Minibinder design against a Cercospora Ecp2-like protein

The target was an Ecp2 effector protein-like domain-containing protein from the fungus Cercospora, and the sequence used may represent a single domain of it. The site lay across several strands and loops and included the end of the chain. All structures and binding outcomes here were computed, not measured.

Target sequence: MQFSTTIFAGLLAAAANAAPAPIVGPAVQARQNSQDFCGASPFYDRYDERTKLGWNLPKVSDCQRLAENVANDGNKWEVTSSPNNIASSGTCTFRVSLGSASEEKVYIGNKDVADIILTSIAQYTHGEYVSTQGYRKAKLDAQNTMQCGNNGLETDREASVNWDILNFL

Starting binder, 87 residues: SVNIMLNKEEQKDLLELFEEVAELLKEEGPAAGEKVAKLIEKYAKKVAKRQGKGEDFAEALEERLQKIVENPKQLEYKKELVRESLQ

In silico complex, binder last:
């Protein structure tokens, strides 16, 4: 009975999850990952006529280097309600904060960060510049870490992370 | 290239720097240039010392900040970015 109820609710939730990708603002593409290795990740393009002076935007080359550095470092970063610049290379900064309150510490893993940066480069580059923001929601592993590749571990706990790719200085 | 990341206290000090610079430029115009440069130098050296970094880091930070304050639209934009990060 509870398996049948769970399956029916799961099928309804799967049907609801099969609904069209979330509507994001103009010129921004929501990404729906069918494998869910990196959780749900709507992306918003931060390119703006008033900020396209070049020196206000991250360079693609800096963001590529940042993604490589992050991917090669097995790090994770604590995420708090206060926005925090957790990784940077030249003009490219990854900033992160909690999207919802959490009583336990929450971490974002290097694979999630690298995936967000690389996806932003691939889909939202404007000439030599890229700047995005978004929201990632995913289940946490046993170490309270949001990390791509955790789909084989089951917990009931989820976290939401707001993130930016921007030229902070 | 020099990689620059600021912690929350350094960002708070940066916002205060930008606010003071904006006030000086409003009140004194171009005559504020030397005062502005000294404020930026003091801030950059303070950050470099706190982070255990050398003169190359301080000079890079000074250069970036000087470019920001020379353009009023960029100064306004960067003030807002820093304010957002301090929420």
């Amino acid at each position: 009975m509870q398996f049948s109820t769970t399956i029916f609710a799961g099928l309804l939730a799967a049907a609801a999850n099969a609904a069209p990708a979330p509507i994001v603002g103009p010129a921004v593409q929501a990404r729906q990952n069918s494998q869910d290795f990196c959780g749900a990740s709507p992306f918003y393009d931060r390119y703006d006529e008033r900020t396209k002076l070049g020196w206000n935007l991250p360079k693609v080359s800096d963001c590529q280097r940042l993604a490589e550095n992050v991917a090669n470092d097995g790090n994770k970063w604590e995420v708090t309600s206060s926005p925090n610049n957790i990784a940077s290379s030249g003009t490219c900064t990854f900033r992160v904060s909690l999207g919802s309150a959490s009583e336990e510490k929450v971490y974002i893993g290097n694979k999630d960060v690298a995936d967000i940066i690389l996806t932003s480069i691939a889909q939202y580059t404007h000439g030599e510049y890229v700047s995005t923001q978004g929201y990632r929601k995913a289940k946490l592993d046993a170490q309270n870490t949001m990390q791509c590749g955790n789909n084989g571990l089951e917990t009931d706990r989820e976290a939401s992370v707001n993130w930016d790719i921007l030229n902070f200085l | 290239s020099v990689n620059i990341m600021l912690n929350k206290e350094e960002q708070k000090d940066l916002l205060e720097l930008f606010e003071e610079v904006a006030e000086l430029l409003k009140e004194e115009g171009p005559a504020a240039g030397e005062k502005v440069a000294k404020l930026i130098e003091k801030y950059a050296k303070k950050v470099a010392k706190r982070q255990g970094k050398g003169e190359d880091f301080a000079e890079a930070l000074e250069e970036r900040l000087q470019k920001i304050v020379e353009n009023p639209k960029q100064l306004e934009y960067k003030k807002e970015l820093v304010r957002e990060s301090l929420q």

At the start, the binder's opening loop lay against target Ile86, Ala87 and Ser88. Its fourth helix ran past target Trp55, Asn56, Arg95 and the terminal residues Asn167, Phe168 and Leu169. Each mutant carried one change to the binder and was compared with the current lead, initially this design.

1. Leu65→His gave a large loss in predicted affinity. Leu65, in the third helix, had only grazed target Leu169, yet with histidine the binder could not be placed with confidence. So small a contact hardly explained this; the leucine may have supported the binder's own packing, which a polar ring could upset.

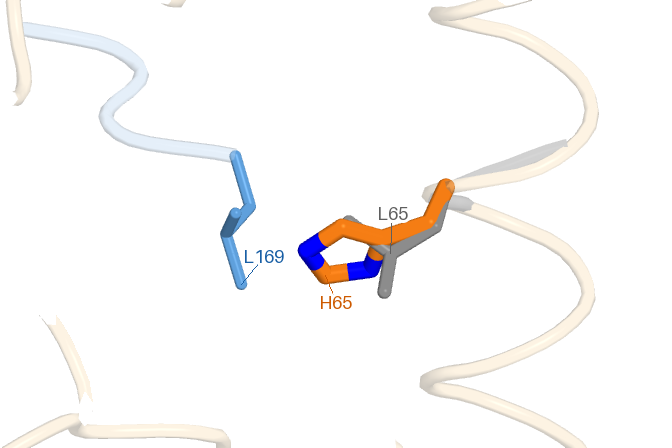
Leu65→His near target Leu169, overlaid on the earlier design's pose, with the old side chain gray, the new one orange and target residues blue. Dashes in these pictures mark polar contacts in a single prediction; the text goes by what most predictions agree on, which may be fewer bonds.

2. With Leu81→Phe, the predicted interface was about as good as the current lead's. Leu81, in the fourth helix, had rested on target Phe168. The larger ring kept that contact and reached Leu166 and Asn167, while its backbone hydrogen-bonded to target Arg95. The extra bulk seemed tolerated but unrewarded, and leucine stayed.

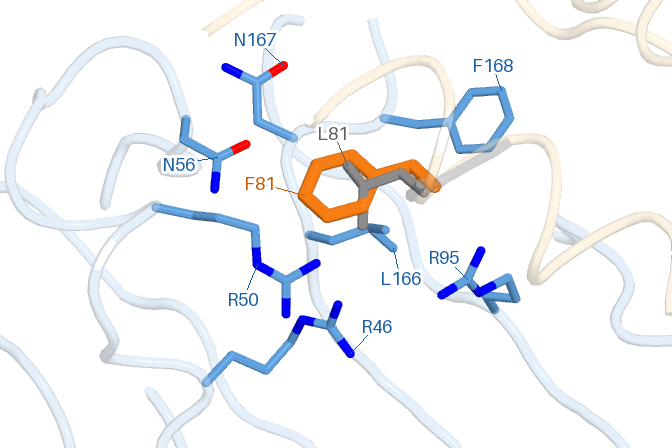
Leu81→Phe with target Arg95, Leu166, Asn167 and Phe168.

3. Were Lys78→Phe adopted, the target would be expected to be held more weakly. This fourth-helix lysine had hydrogen-bonded to the backbone of target Asn167 and lain against Phe168 and Leu169. Phenylalanine kept only the Phe168 contact, and binder Lys8 also lost its bond to the target Pro83 backbone. Lysine probably suited the spot because it offered both a greasy stem and a hydrogen-bonding tip.

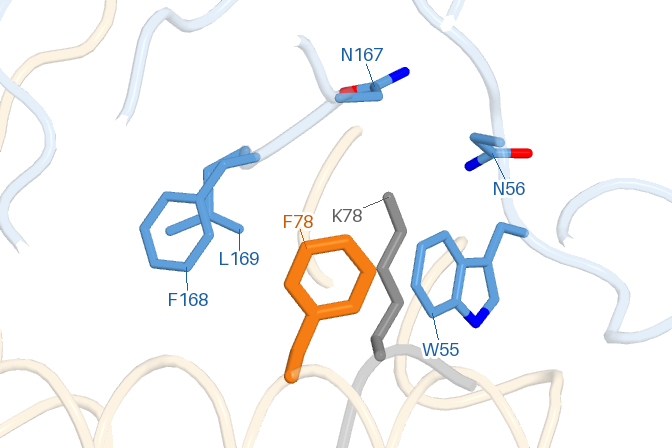
Lys78→Phe with target Asn167, Phe168 and Leu169.

4. Leu6→Phe lowered predicted affinity. Leu6, in the opening loop, had touched target Leu169. Phenylalanine touched Phe168 as well, and binder Phe18 and Leu65 also settled against Leu169. These added hydrophobic contacts did not account for the loss, and the change was dropped.

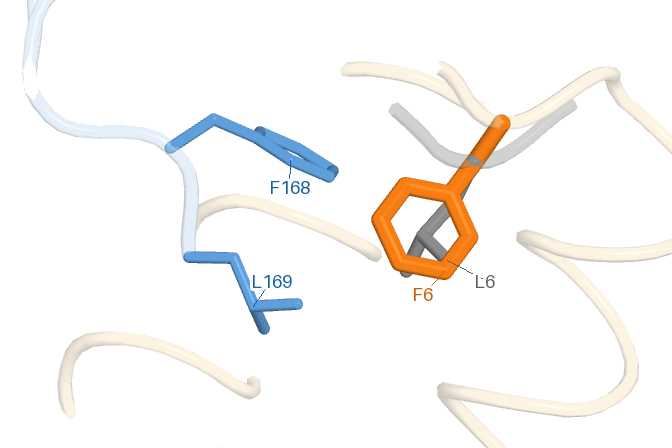
Leu6→Phe with target Phe168 and Leu169.

5. The modelled interface for Asn3→Phe was worse than the current lead's. From the opening loop, Asn3 had hydrogen-bonded to both the backbone and side chain of target Ser88. The ring could make neither bond and leaned on Ser89 instead. Nearby, binder Met5 lost target Ala87 and binder Leu6 lost target Leu169, suggesting that the asparagine had helped hold the loop in place.

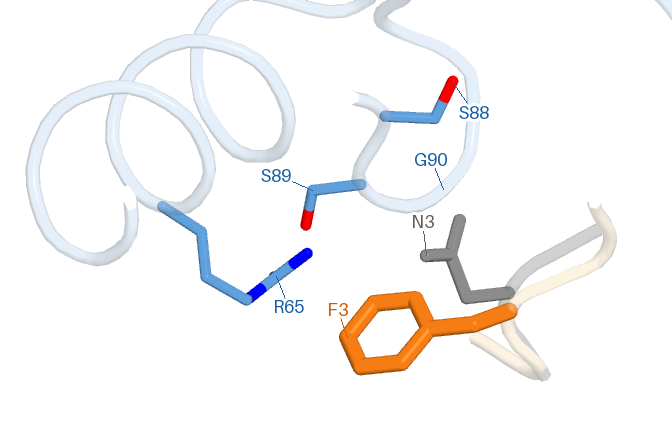
Asn3→Phe with target Ser88, Ser89 and Gly90.

6. With Leu65→Gln in place, the target was predicted to be held more weakly. Like leucine, glutamine only brushed target Leu169, but binder Ile68 and Lys78 both lost their packing against that residue. Two polar replacements had now fared poorly, consistent with Leu65 acting as a hydrophobic support for the residues that met the target.

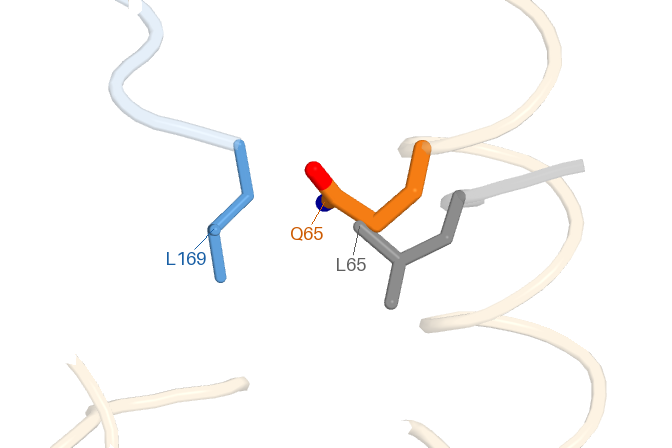
Leu65→Gln with target Leu169.

7. Ser1→Val left predicted affinity about level. The binder's first residue had made glancing contact with target Gly90, and valine found no lasting partner. Binder Arg64 gained a hydrogen bond to the Gly90 backbone, without evident benefit. The chain end appeared to matter little, and serine stayed.

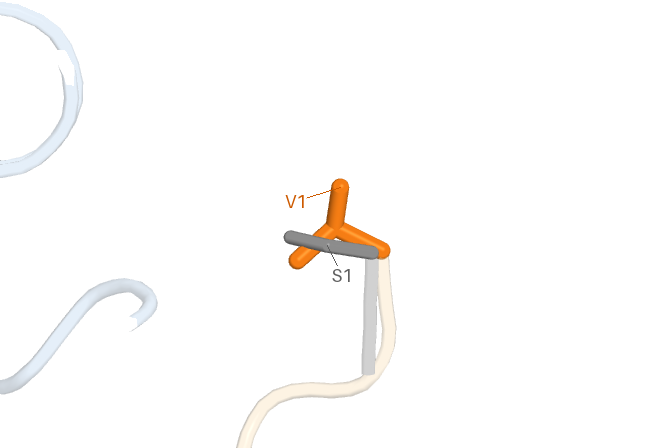
Ser1→Val, with the old binder overlaid on the new pose and no target residue near enough to draw.

8. Arg64→His produced a poorer predicted interface than the current lead's. Arg64, in the third helix, had lain just within reach of target Gly90 and Leu169. Histidine packed against Leu169 and hydrogen-bonded to its backbone. Elsewhere, however, binder Asn3 lost its bond to the target Ser88 side chain, and binder Gln11 left target Phe168. The closer local fit may have cost more elsewhere than it returned.

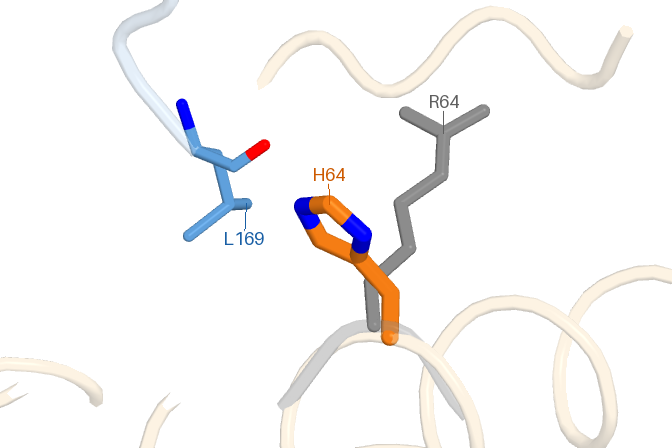
Arg64→His with target Leu169, the old binder overlaid on the new pose.

9. Adopting Arg64→Asp would be expected to weaken the hold on the target. Aspartate made no stable contact, and the binder shifted, losing the hydrogen bonds from its Asn3 to the target Ser88 side chain and from its Lys8 to the target Pro83 backbone. Leu169 ended the modelled target chain, so its free carboxylate may have repelled an acid here.

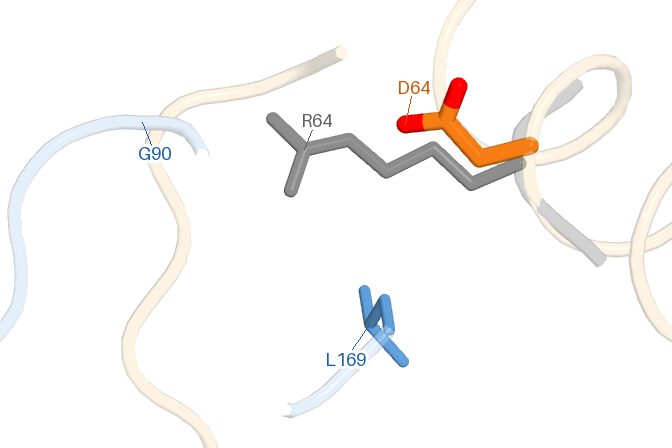
Arg64→Asp with target Gly90 and Leu169.

10. Arg64→Lys raised predicted affinity. Lysine, like arginine, only skimmed target Gly90 and Leu169. Binder Tyr77 gained packing on target Trp55, and the backbones of binder Leu81 and Ser85 bonded to target Arg95 and Ser82, respectively, while binder Leu6, Asn71 and Ser85 lost packing contacts. The Tyr77 and Leu81 gains had also appeared in poorer mutants, so they could not explain the result alone. The three replacements together suggested a preference for a flexible, positively charged side chain, though lysine's edge over arginine remained unexplained. This mutant became the current lead.

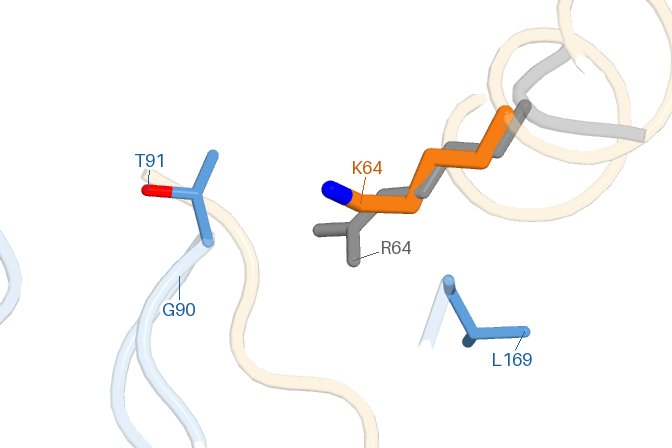
Arg64→Lys with target Gly90, Thr91 and Leu169.

11. The predicted interface for Gln11→Glu was better than the current lead's. In that lead, this first-helix position only lightly touched target Asn85 and Phe168, and glutamate did the same. Binder Gln74 gained packing on target Asn56 and binder Lys78 hydrogen-bonded to it, although Lys78 lost target Leu169 and binder Ser85 lost its bond to target Ser82. The new charge had no direct target partner, so its effect was probably indirect. The change was carried forward alongside Lys64.

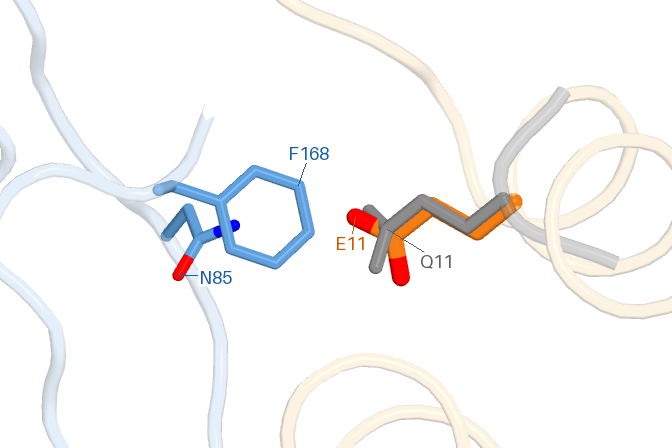
Gln11→Glu with target Asn85 and Phe168.

12. With Ser85→Asn adopted, the target was expected to be held more tightly. Near the end of the fourth helix, the serine had hydrogen-bonded to target Arg95 and the target Pro83 backbone. Asparagine kept the Arg95 bond, packed against Pro83, and added a bond to the target's own Asn85 and a backbone bond to target Ser82. Binder Lys78 also regained target Leu169, and binder Leu81 reached target Trp55. The longer amide, able both to donate and accept hydrogen bonds, plausibly spanned this polar patch better. It joined Lys64 and Glu11 in the current lead.

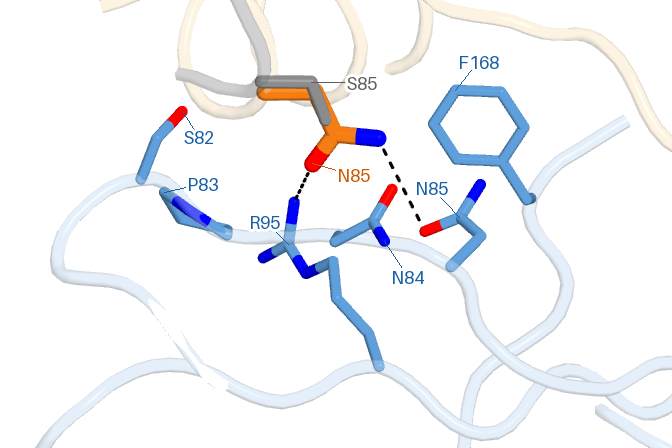
Ser85→Asn with target Ser82, Pro83, Asn85 and Arg95.

13. Glu62→Met made little difference to predicted affinity. Neither side chain at this third-helix position kept any contact with the target, which probably explained why removing the charge mattered so little. Glutamate was retained.

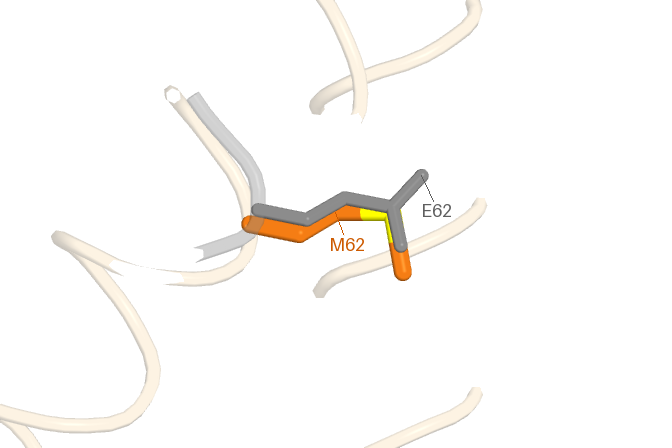
Glu62→Met, with no target residue near enough to draw.

14. The modelled interface for Leu81→Gln fell short of the current lead's. Leucine by then packed against both target Trp55 and Phe168. Glutamine kept Phe168 and the backbone bond to target Arg95 but lost Trp55. Binder Tyr77, Lys78 and Asn85 also gave up contacts with target Asn56, Leu169 and Ser82, respectively. A polar amide seemed a poor match for these aromatic neighbours, and leucine stayed.

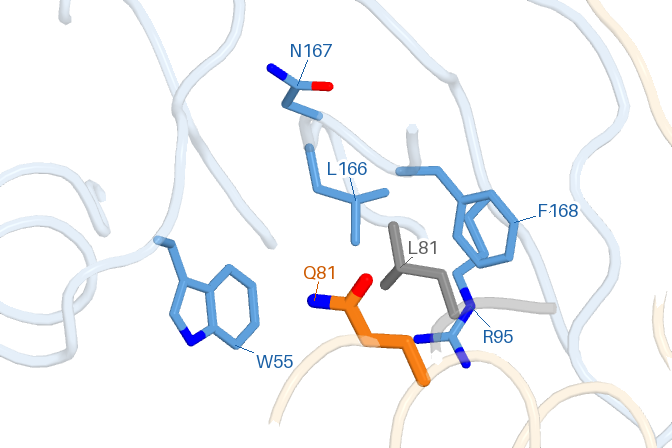
Leu81→Gln with target Trp55, Arg95 and Phe168.

15. Were Leu81→Tyr adopted, a weaker hold on the target would be predicted. Tyrosine preserved leucine's contacts and added packing on target Arg95 and Leu166, but binder Met5 lost target Ile86 and binder Lys78 lost target Leu169. Since phenylalanine had been tolerated, size alone was an unlikely cause. The hydroxyl, which formed no hydrogen bond to the target, may have been the burden, although phenylalanine had been tried on an earlier lead. The change was not kept.

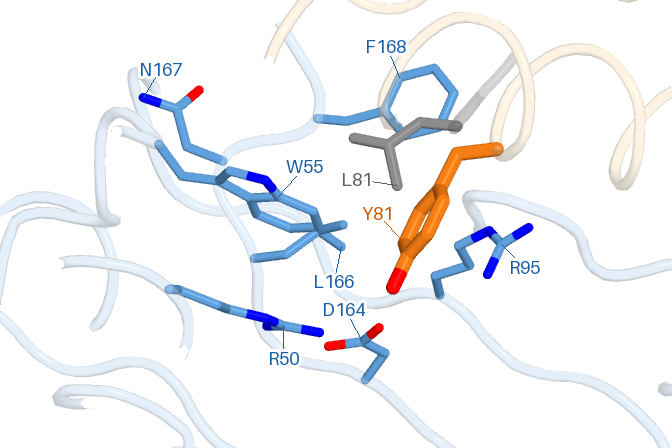
Leu81→Tyr with target Trp55, Arg95, Leu166 and Phe168.

The best design overall was mutant 12, combining Arg64→Lys, Gln11→Glu and Ser85→Asn. It was predicted to bind far better than the starting design, with a confidently modelled interface.

Final binder: SVNIMLNKEEEKDLLELFEEVAELLKEEGPAAGEKVAKLIEKYAKKVAKRQGKGEDFAEALEEKLQKIVENPKQLEYKKELVRENLQ

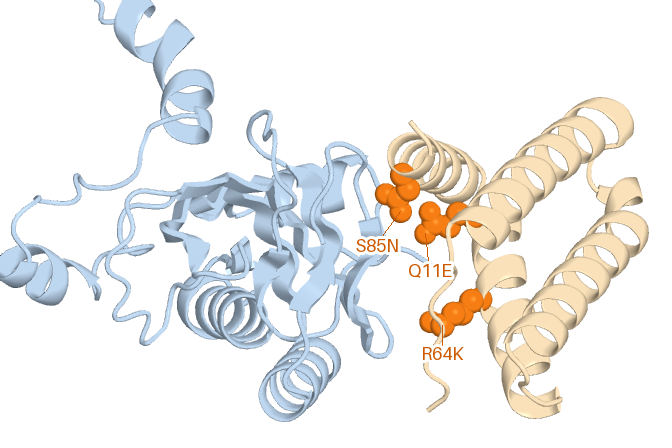
The whole final complex, with the target pale blue, the binder pale orange and the side chains that differ from the start as orange spheres.

The predictions favored hydrophobic cover for the target's Phe168, Leu169 and Trp55, bordered by hydrogen bonds. Binder Lys78, Leu81 and Val82 covered Phe168; Ile4, Ile68 and Lys78 met Leu169; and Tyr77 and Leu81 met Trp55. On the polar side, binder Asn85 linked target Ser82, Asn85 and Arg95, while binder Glu84 formed a salt bridge with Arg95. At the binder's other end, Asn3 bonded to the target Ser88 backbone, Met5 lay along target residues 85 to 88, and Lys8 bonded to the target Pro83 backbone. Several of these positions were never varied, so their roles rested on modelled contacts alone.

Among the binder positions tried, the predictions favored hydrogen-bonding amides at 3 and 85, lysine at 64 and 78, glutamate at 11, leucine at 6 and 65, and a wholly nonpolar side chain at 81. They disfavored phenylalanine at 3, 6 and 78, polar groups at 65 and 81, and histidine or aspartate at 64. Conservative changes at the rim of the site were predicted to help, whereas adding contacts with a larger ring never improved predicted binding.